# A nanobody against a DUF4440 domain

A binder at this site had to pair with an exposed β-strand while covering a surface that mixes aliphatic and aromatic side chains with charges of both signs. The target was a DUF4440 domain-containing protein from Chloroflexota, and the sequence may be one domain of it.

Target sequence: MDWVRFMNAGDVERLGSLFMPAAVWIPKDEPALEGWGAISGWFQRVFGSYQYQLSVSDPVVRFAGDWAVESARVLTIVAPLDGTESSTHNGAYTIIWRRRDDELWAIDRYIDDSG

Starting nanobody: QVQLQESGGGLVMTGGSLRLSCAVSGRTSNIRAMAWFRQAPGKEREFVSGMIWFIGYTYSADSVKDRFTISRDKTKNTVYLQMNSLKPEDTAVYYCAAIEGGEVNSRFDPEDYDYWGQGTQVTVSS

Backbone model:
Amino acid sequence: MDWVRFMNAGDVERLGSLFMPAAVWIPKDEPALEGWGAISGWFQRVFGSYQYQLSVSDPVVRFAGDWAVESARVLTIVAPLDGTESSTHNGAYTIIWRRRDDELWAIDRYIDDSG
Amino acid sequence: QVQLQESGGGLVMTGGSLRLSCAVSGRTSNIRAMAWFRQAPGKEREFVSGMIWFIGYTYSADSVKDRFTISRDKTKNTVYLQMNSLKPEDTAVYYCAAIEGGEVNSRFDPEDYDYWGQGTQVTVSS
Repeated sequence: MDWVRFMNAGDVERLGSLFMPAAVWIPKDEPALEGWGAISGWFQRVFGSYQYQLSVSDPVVRFAGDWAVESARVLTIVAPLDGTESSTHNGAYTIIWRRRDDELWAIDRYIDDSG
Repeated sequence: QVQLQESGGGLVMTGGSLRLSCAVSGRTSNIRAMAWFRQAPGKEREFVSGMIWFIGYTYSADSVKDRFTISRDKTKNTVYLQMNSLKPEDTAVYYCAAIEGGEVNSRFDPEDYDYWGQGTQVTVSS
């Protein structure tokens, strides 16, 4: 899974290739991040201080024309780069994908949930 | 219509390797997932390894997850099963199968699959 792989690598540039320019990310318990500018700013801040390790389970994808809805469970390990104790979070997410052309899909909405 | 054709089966010694291919032809734009199943004589068909195409999610049965890898060549419309460290208990007819539809999940139940290949025999000798 590309978005998981890029998160785990801290690769903001590769993540950017998956997002619509006007995408909205709704993080758990935080204000929505509107547009790639705000989203990339968040990634740059957290990847400067933390290493993420995400593991996805039980994915379901539903297709309707040029739209697809992905839902899954996710285990997130957040390891501070300074070597202090990691935290582990269980949750779920929903990604609303939109087809940009016949074979390319991009994230229109990313919605975190507590599970 | 979608047609699936397996190839690459045969006789191999214990510890050997094979790569199975599944060529996908016809109207492939709505294929959402593919998987490999196998059936040994006197046993029920069982899941081996599967892929949800759109998101690139892959999963293999516990009995094979360290030895078998599913992959895809999008340019050739082909799905592969790389089988390493083969054992006599891997002897079976191997089938590829595909889902065409609006929903896919990670359970890879055979009843969810719309299209099936004819199968290719894999025989692992001692």

Every structure and outcome here was computed, and nothing was measured in the laboratory. Residues are numbered sequentially along each chain, not by an antibody scheme.

In the starting model, the nanobody's CDR3 formed backbone hydrogen bonds with target Pro59, Val61 and Phe63, while CDR2 covered the neighbouring nonpolar surface. Each step edited the incumbent, the best design so far, and was compared with it. Edited residues always belong to the binder.

## 1. Arg32→Tyr

Arg32 in CDR1 lay against target Phe63. The tyrosine variant ranked worse and was dropped. Tyr32 still touched Phe63, as binder Val104 now did, but binder Ile55 lost target Pro59 and Val61. The rigid ring may have shifted how the loops sat.

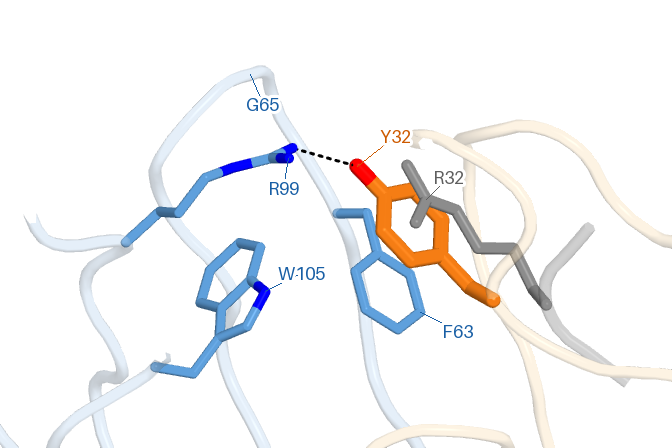
Arg32→Tyr near target Phe63, Arg99 and Trp105, with the old side chain gray, the new one orange and target residues blue. In every panel, a dashed line is a polar contact in that particular model; the description keeps to bonds found in a majority of the models.

## 2. Glu103→Phe

In CDR3, Glu103 touched target Val60 and Arg62, forming a salt bridge with the latter. The edit was predicted to be tolerated, without gain, so the incumbent stayed. Phenylalanine kept both packing contacts, and binder Ser106 gained a hydrogen bond to the backbone of target Pro59. The ring's nonpolar surface may have offset the lost charge pair.

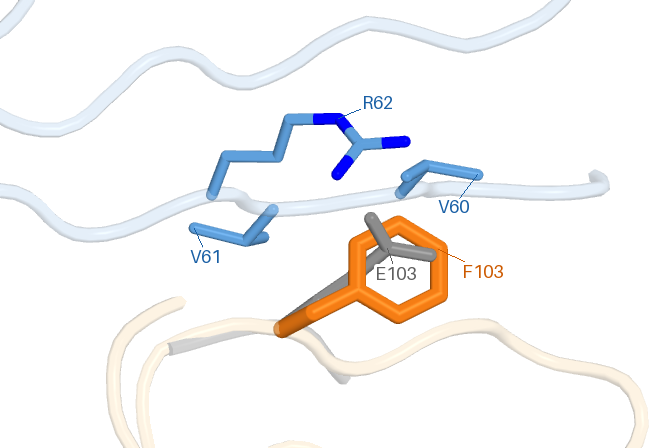
Glu103→Phe beside target Val60, Val61 and Arg62.

## 3. Ile52→Val

Ile52 in CDR2 rested on target Pro59. Predicted affinity was lower with valine, and isoleucine was retained. One carbon shorter, Val52 had no lasting contact with the target, suggesting that the extra reach mattered.

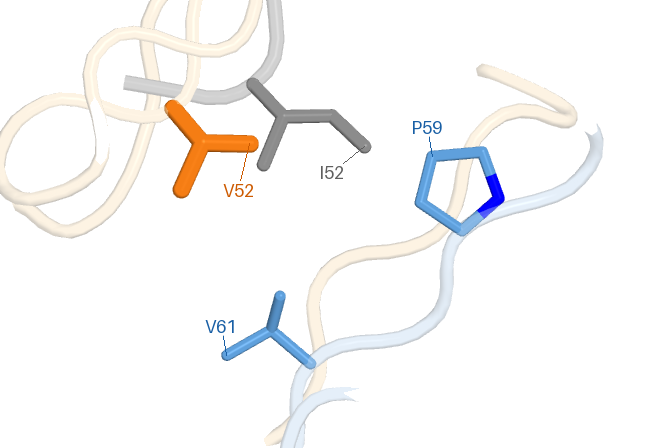
Ile52→Val near target Pro59 and Val61.

## 4. Tyr57→Ser

Tyr57, also in CDR2, covered target Met1 and Pro59. The ranking hardly moved, and the edit was not kept. Serine only grazed Met1. Binder Ile55 gained a backbone hydrogen bond with target Met1 but lost Val61, while binder Ser106 lost target Asp58 and its backbone-to-backbone bond with Pro59. The ring appeared dispensable in this background.

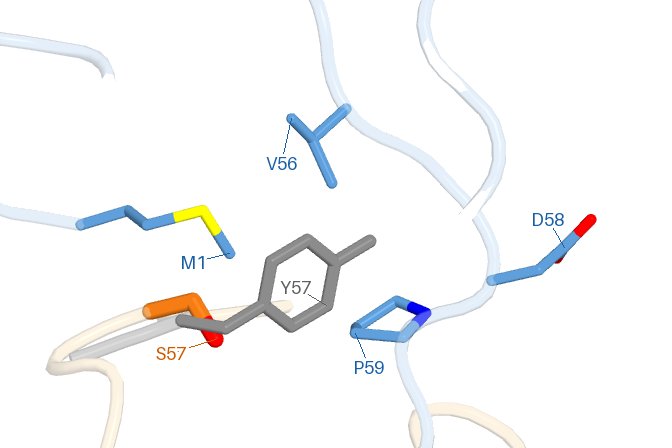
Tyr57→Ser with target Met1, Val56, Asp58 and Pro59.

## 5. Gly102→Trp

Gly102 in CDR3 made a backbone hydrogen bond with target Phe63. This edit was predicted to be advantageous and gave a new incumbent. Tryptophan preserved the bond and lay against target Arg62, while binder Ser106 gained a hydrogen bond to the backbone of target Pro59. Replacing flexible glycine may have steadied the strand pairing, apart from any benefit of the ring.

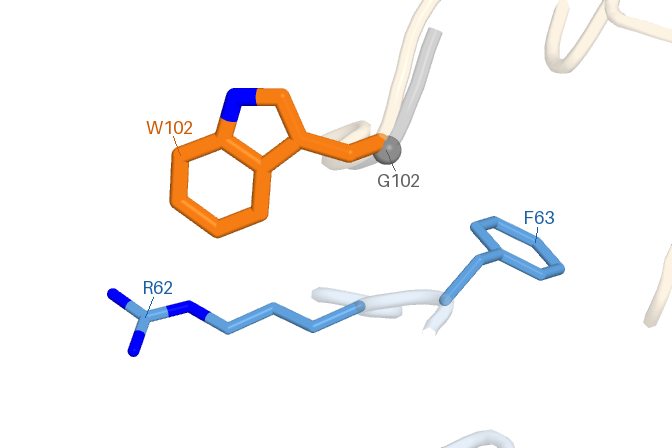
Gly102→Trp beside target Arg62 and Phe63.

## 6. Ser29→Arg, Phe54→Leu, Ser106→Asp

Ser29 in CDR1 had no regular target partner. Phe54 in CDR2 sat among target Phe63, Ala68, Trp97 and Trp105, and Ser106 in CDR3 touched target Asp58 and Pro59, hydrogen bonding to the proline's backbone. The variant ranked better, and all three edits were carried forward.

Arg29 formed salt bridges with target Asp66 and Glu103, although it also lay against the like-charged target Arg99. Leu54 kept the three aromatic partners. Asp106 gave up the Pro59 contacts and sat near the negative charge of target Asp58. The salt bridges or the leucine's fit could have outweighed these costs, but this step could not separate them.

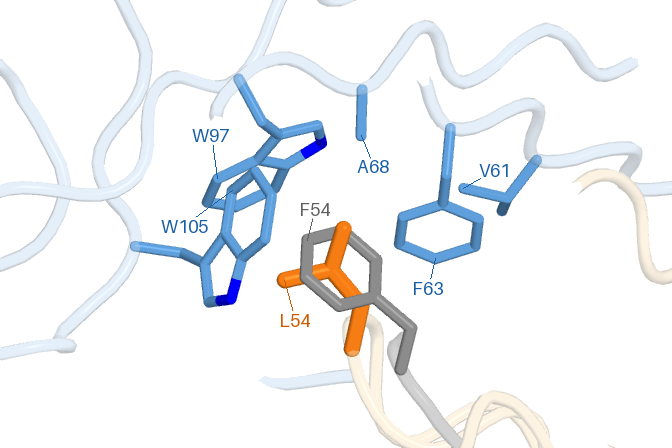
Phe54→Leu among target Val61, Phe63, Ala68, Trp97 and Trp105.

## 7. Arg29→Phe, Leu54→Phe, Trp102→Gly

Arg29 held the two salt bridges, Leu54 met the target's aromatic cluster, and Trp102 lay on target Arg62. Predicted affinity was far lower, and the incumbent stood. Phe29 found no stable partner and Gly102 kept only its backbone bond, while Phe54 added target Val61 and Ala68. Any of the three edits could have contributed.

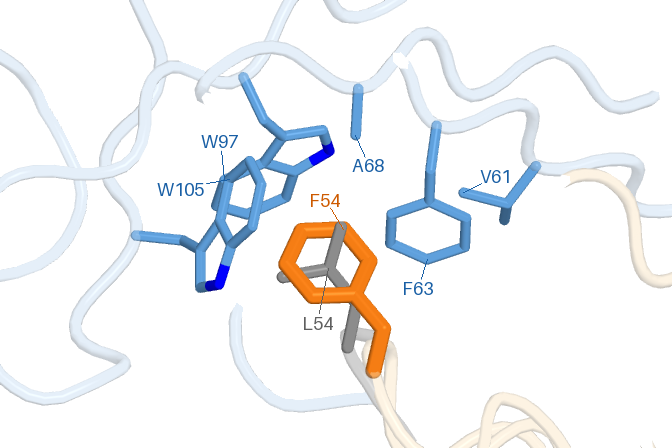
Leu54→Phe with target Val61, Phe63, Ala68, Trp97 and Trp105.

## 8. Leu54→Phe

Leu54 touched target Phe63, Trp97 and Trp105. On its own, the edit was predicted to be severely damaging, so leucine stayed. Phenylalanine kept those partners and again added Val61 and Ala68, so the contacts did not explain the loss. A flat, bulky ring may fit this cluster less well than a smaller branched chain.

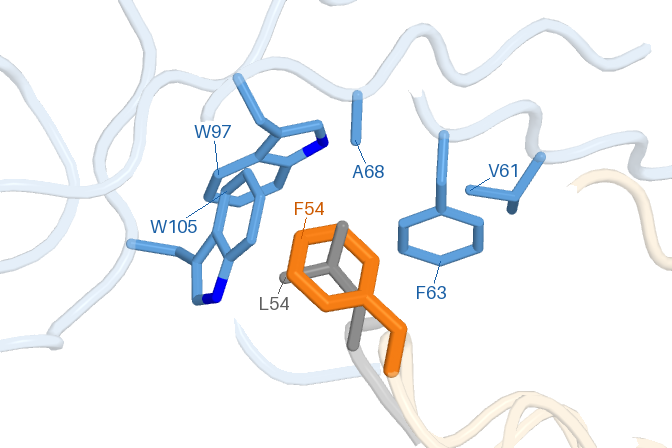
Leu54→Phe against target Phe63, Trp97 and Trp105, with Val61 and Ala68 nearby.

## 9. Arg29→Ser, Ile55→Lys, Asn105→Asp

Arg29 paired with target Asp66 and Glu103. Ile55 in CDR2 contacted target Met1, Val61, Glu70 and Trp97, and Asn105 in CDR3 touched target Val60. The combination ranked far worse and was discarded. The model could not place it reliably. Removing salt bridges and putting charges against largely nonpolar partners were both plausible causes.

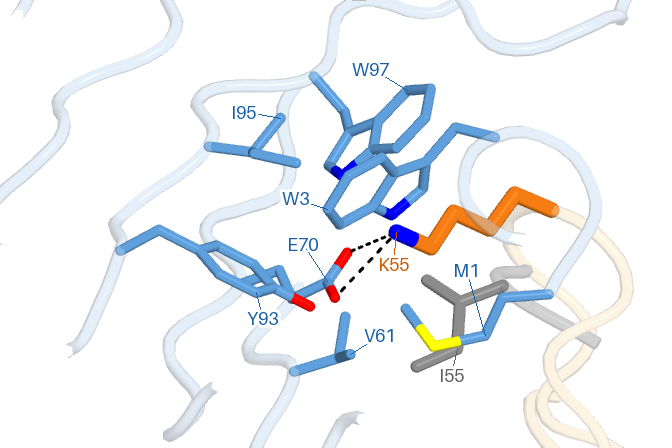
Ile55→Lys near target Met1, Val61, Glu70 and Trp97.

## 10. Ile99→Arg, Glu111→Asp, Tyr113→Val

None of these CDR3 residues consistently touched the target. Predicted affinity was higher, and the variant became the incumbent. The replacements made no lasting contact either, but binder Arg29 gained a backbone hydrogen bond to target Arg99, and binder Asp106 met target Pro59. An indirect effect on loop shape was possible, with no single edit identifiable as the cause.

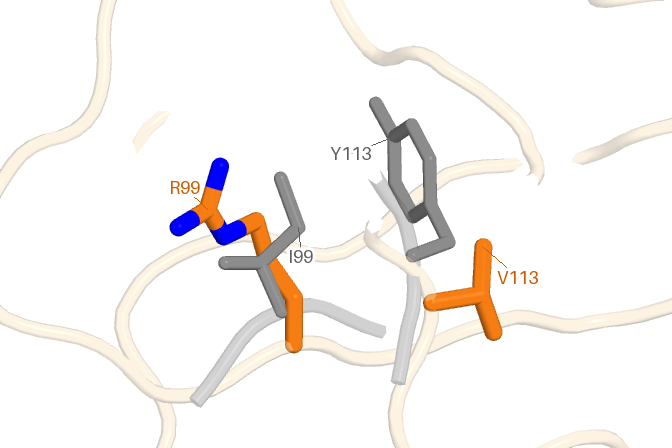
Ile99→Arg and Tyr113→Val, with no target residue close enough to be drawn.

## 11. Ile52→Val, Tyr57→Arg, Gly101→Ile

Ile52 rested on target Pro59, Tyr57 spanned target Met1, Val56 and Pro59, and Gly101 in CDR3 brushed target Phe63. Together the edits were predicted to be highly damaging, and none was kept. The binding geometry was too uncertain to interpret. Val52 had already ranked worse alone, but the added charge or bulk may also have hurt.

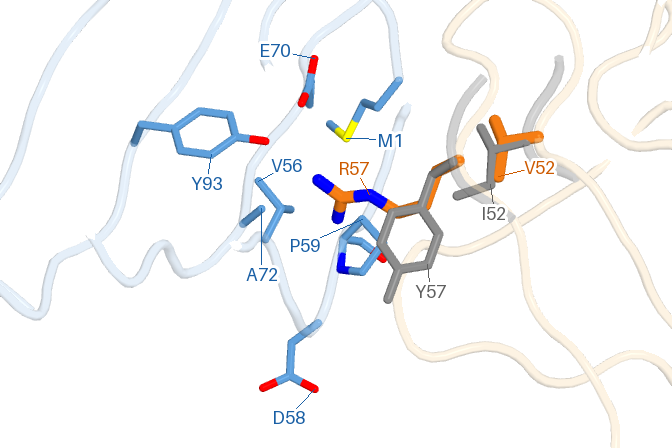
Tyr57→Arg and Ile52→Val, laid onto the earlier design's pose near target Met1, Val56, Asp58 and Pro59.

## 12. Arg32→His, Leu54→Tyr, Tyr57→Val

Arg32 touched target Phe63 and lay near target Arg99. Leu54 occupied the aromatic cluster, and Tyr57 covered target Met1, Val56 and Pro59. This variant ranked far below the incumbent and was set aside. No dependable complex emerged. Tyr54 may have shared phenylalanine's poor fit, although its effect was not isolated.

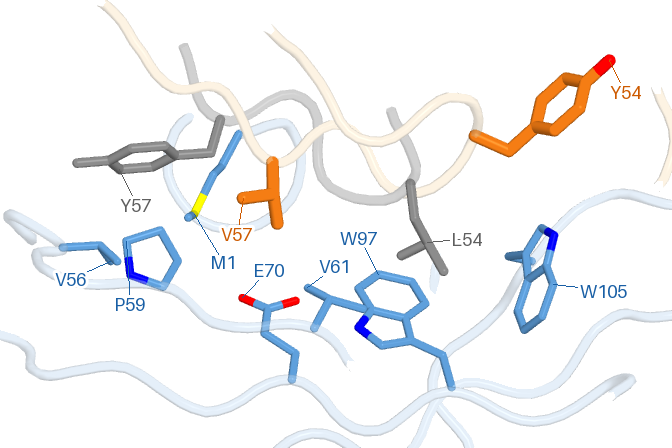
Tyr57→Val and Leu54→Tyr near target Met1, Pro59, Val61, Trp97 and Trp105.

## 13. Leu54→Glu

Leu54 nestled against target Phe63, Trp97 and Trp105. With glutamate, predicted affinity fell sharply, and the incumbent remained. Glu54 kept only Trp105, and binder Ile55 lost target Val61. A carboxylate is costly to strip of water, and these rings probably offered little in return.

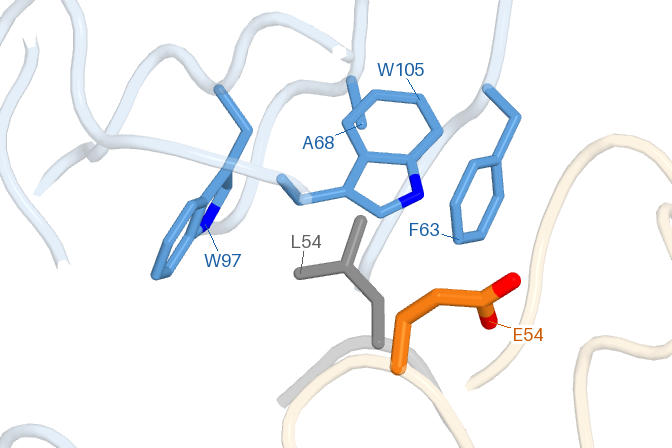
Leu54→Glu beside target Phe63, Ala68, Trp97 and Trp105.

## 14. Trp102→Met

Trp102 lay on target Arg62 and bonded through its backbone to target Phe63. Methionine ranked about level, so tryptophan stayed. The backbone bond survived while the Arg62 contact disappeared, suggesting that the ring's packing was not essential.

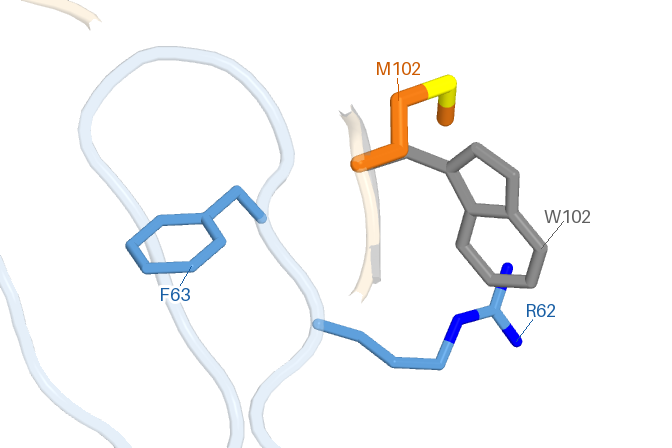
Trp102→Met next to target Arg62 and Phe63.

## 15. Leu54→Phe, Trp102→Gly, Asp106→Ser

Leu54 met the aromatic cluster, Trp102 touched target Arg62, and Asp106 contacted target Pro59 near Asp58. Restoring the three starting residues ranked far worse, and the incumbent held. Phe54 regained target Val61 and Ala68, Gly102 lost Arg62, and Ser106 only skimmed Asp58 and Pro59. Binder Ile55 also lost target Trp97, and binder Arg29 its backbone bond to target Arg99. Given step 8, Phe54 alone might have sufficed for the drop.

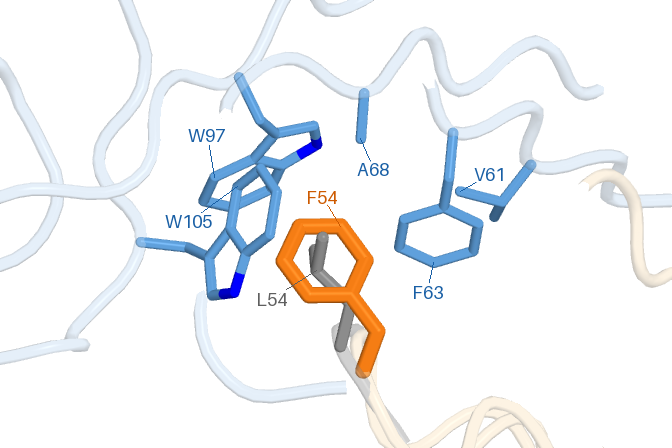
Leu54→Phe amid target Val61, Phe63, Ala68, Trp97 and Trp105.

## 16. Glu103→Thr

Binder Glu103 reached target Val60 and formed a salt bridge with target Arg62. The edit was predicted to be damaging and was dropped. Threonine still touched Arg62 but lost both the salt bridge and Val60. Since phenylalanine had been tolerated in an earlier background, reach across both residues may have mattered more than charge.

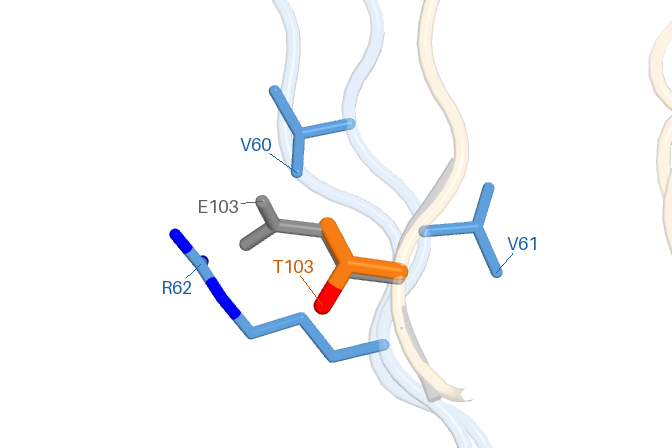
Glu103→Thr beside target Val60, Val61 and Arg62.

## 17. Trp102→Val

Trp102 contributed its contact with target Arg62 and its backbone bond with target Phe63. Valine was predicted to be tolerated but did not displace the incumbent. Like methionine, it kept only the backbone bond. The gain in step 5 therefore probably came more from replacing glycine than from tryptophan itself.

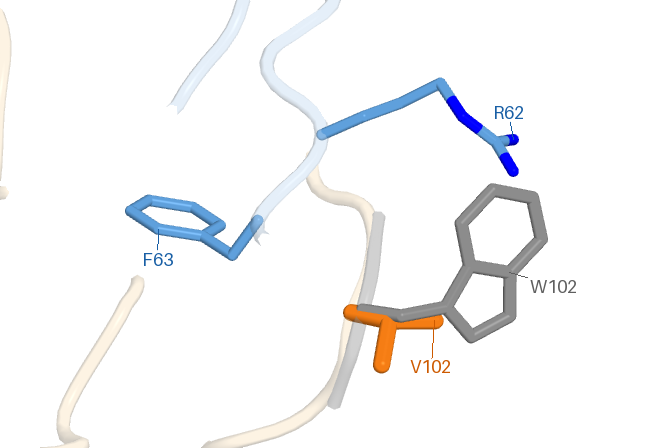
Trp102→Val near target Arg62 and Phe63.

## The final design

The best design came from step 10. It carried Ser29→Arg, Phe54→Leu, Ile99→Arg, Gly102→Trp, Ser106→Asp, Glu111→Asp and Tyr113→Val. It ranked far better than the start, and its interface was predicted with confidence.

Final nanobody: QVQLQESGGGLVMTGGSLRLSCAVSGRTRNIRAMAWFRQAPGKEREFVSGMIWLIGYTYSADSVKDRFTISRDKTKNTVYLQMNSLKPEDTAVYYCAAREGWEVNDRFDPDDVDYWGQGTQVTVSS

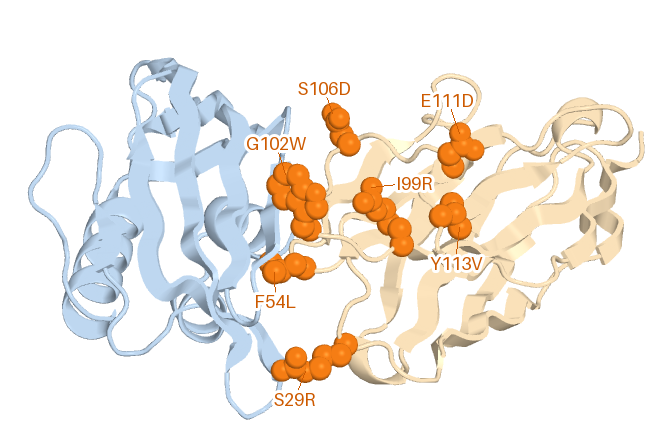
The whole final complex, with the target pale blue, the binder pale orange and side chains that differ from the start as orange spheres.

## What the predictions favored

The preferred designs paired the backbone of binder positions 102 and 104 with target Phe63 and Val61. Tryptophan, methionine and valine served similarly at 102, whereas glycine was less favorable. Position 103 favored a side chain that reached both target Val60 and Arg62, as glutamate and phenylalanine did and threonine did not.

The sharpest preference was for leucine at binder position 54, against target Phe63, Trp97 and Trp105. Phenylalanine and glutamate were both strongly disfavored there. Binder Ile52 was better left long enough to reach target Pro59, and Ile55 covered the adjoining, mostly nonpolar surface, while Tyr57 could be shortened in the starting background.

In CDR1, arginine was preferred to tyrosine at 32. Binder Arg29 complemented target Asp66 and Glu103, but it was never tested alone, nor were Ile55, Asp106 or the step 10 edits. Overall, the predictions favored strand pairing and well-fitted aliphatic side chains, and argued against placing a ring or a negative charge in the target's aromatic cluster.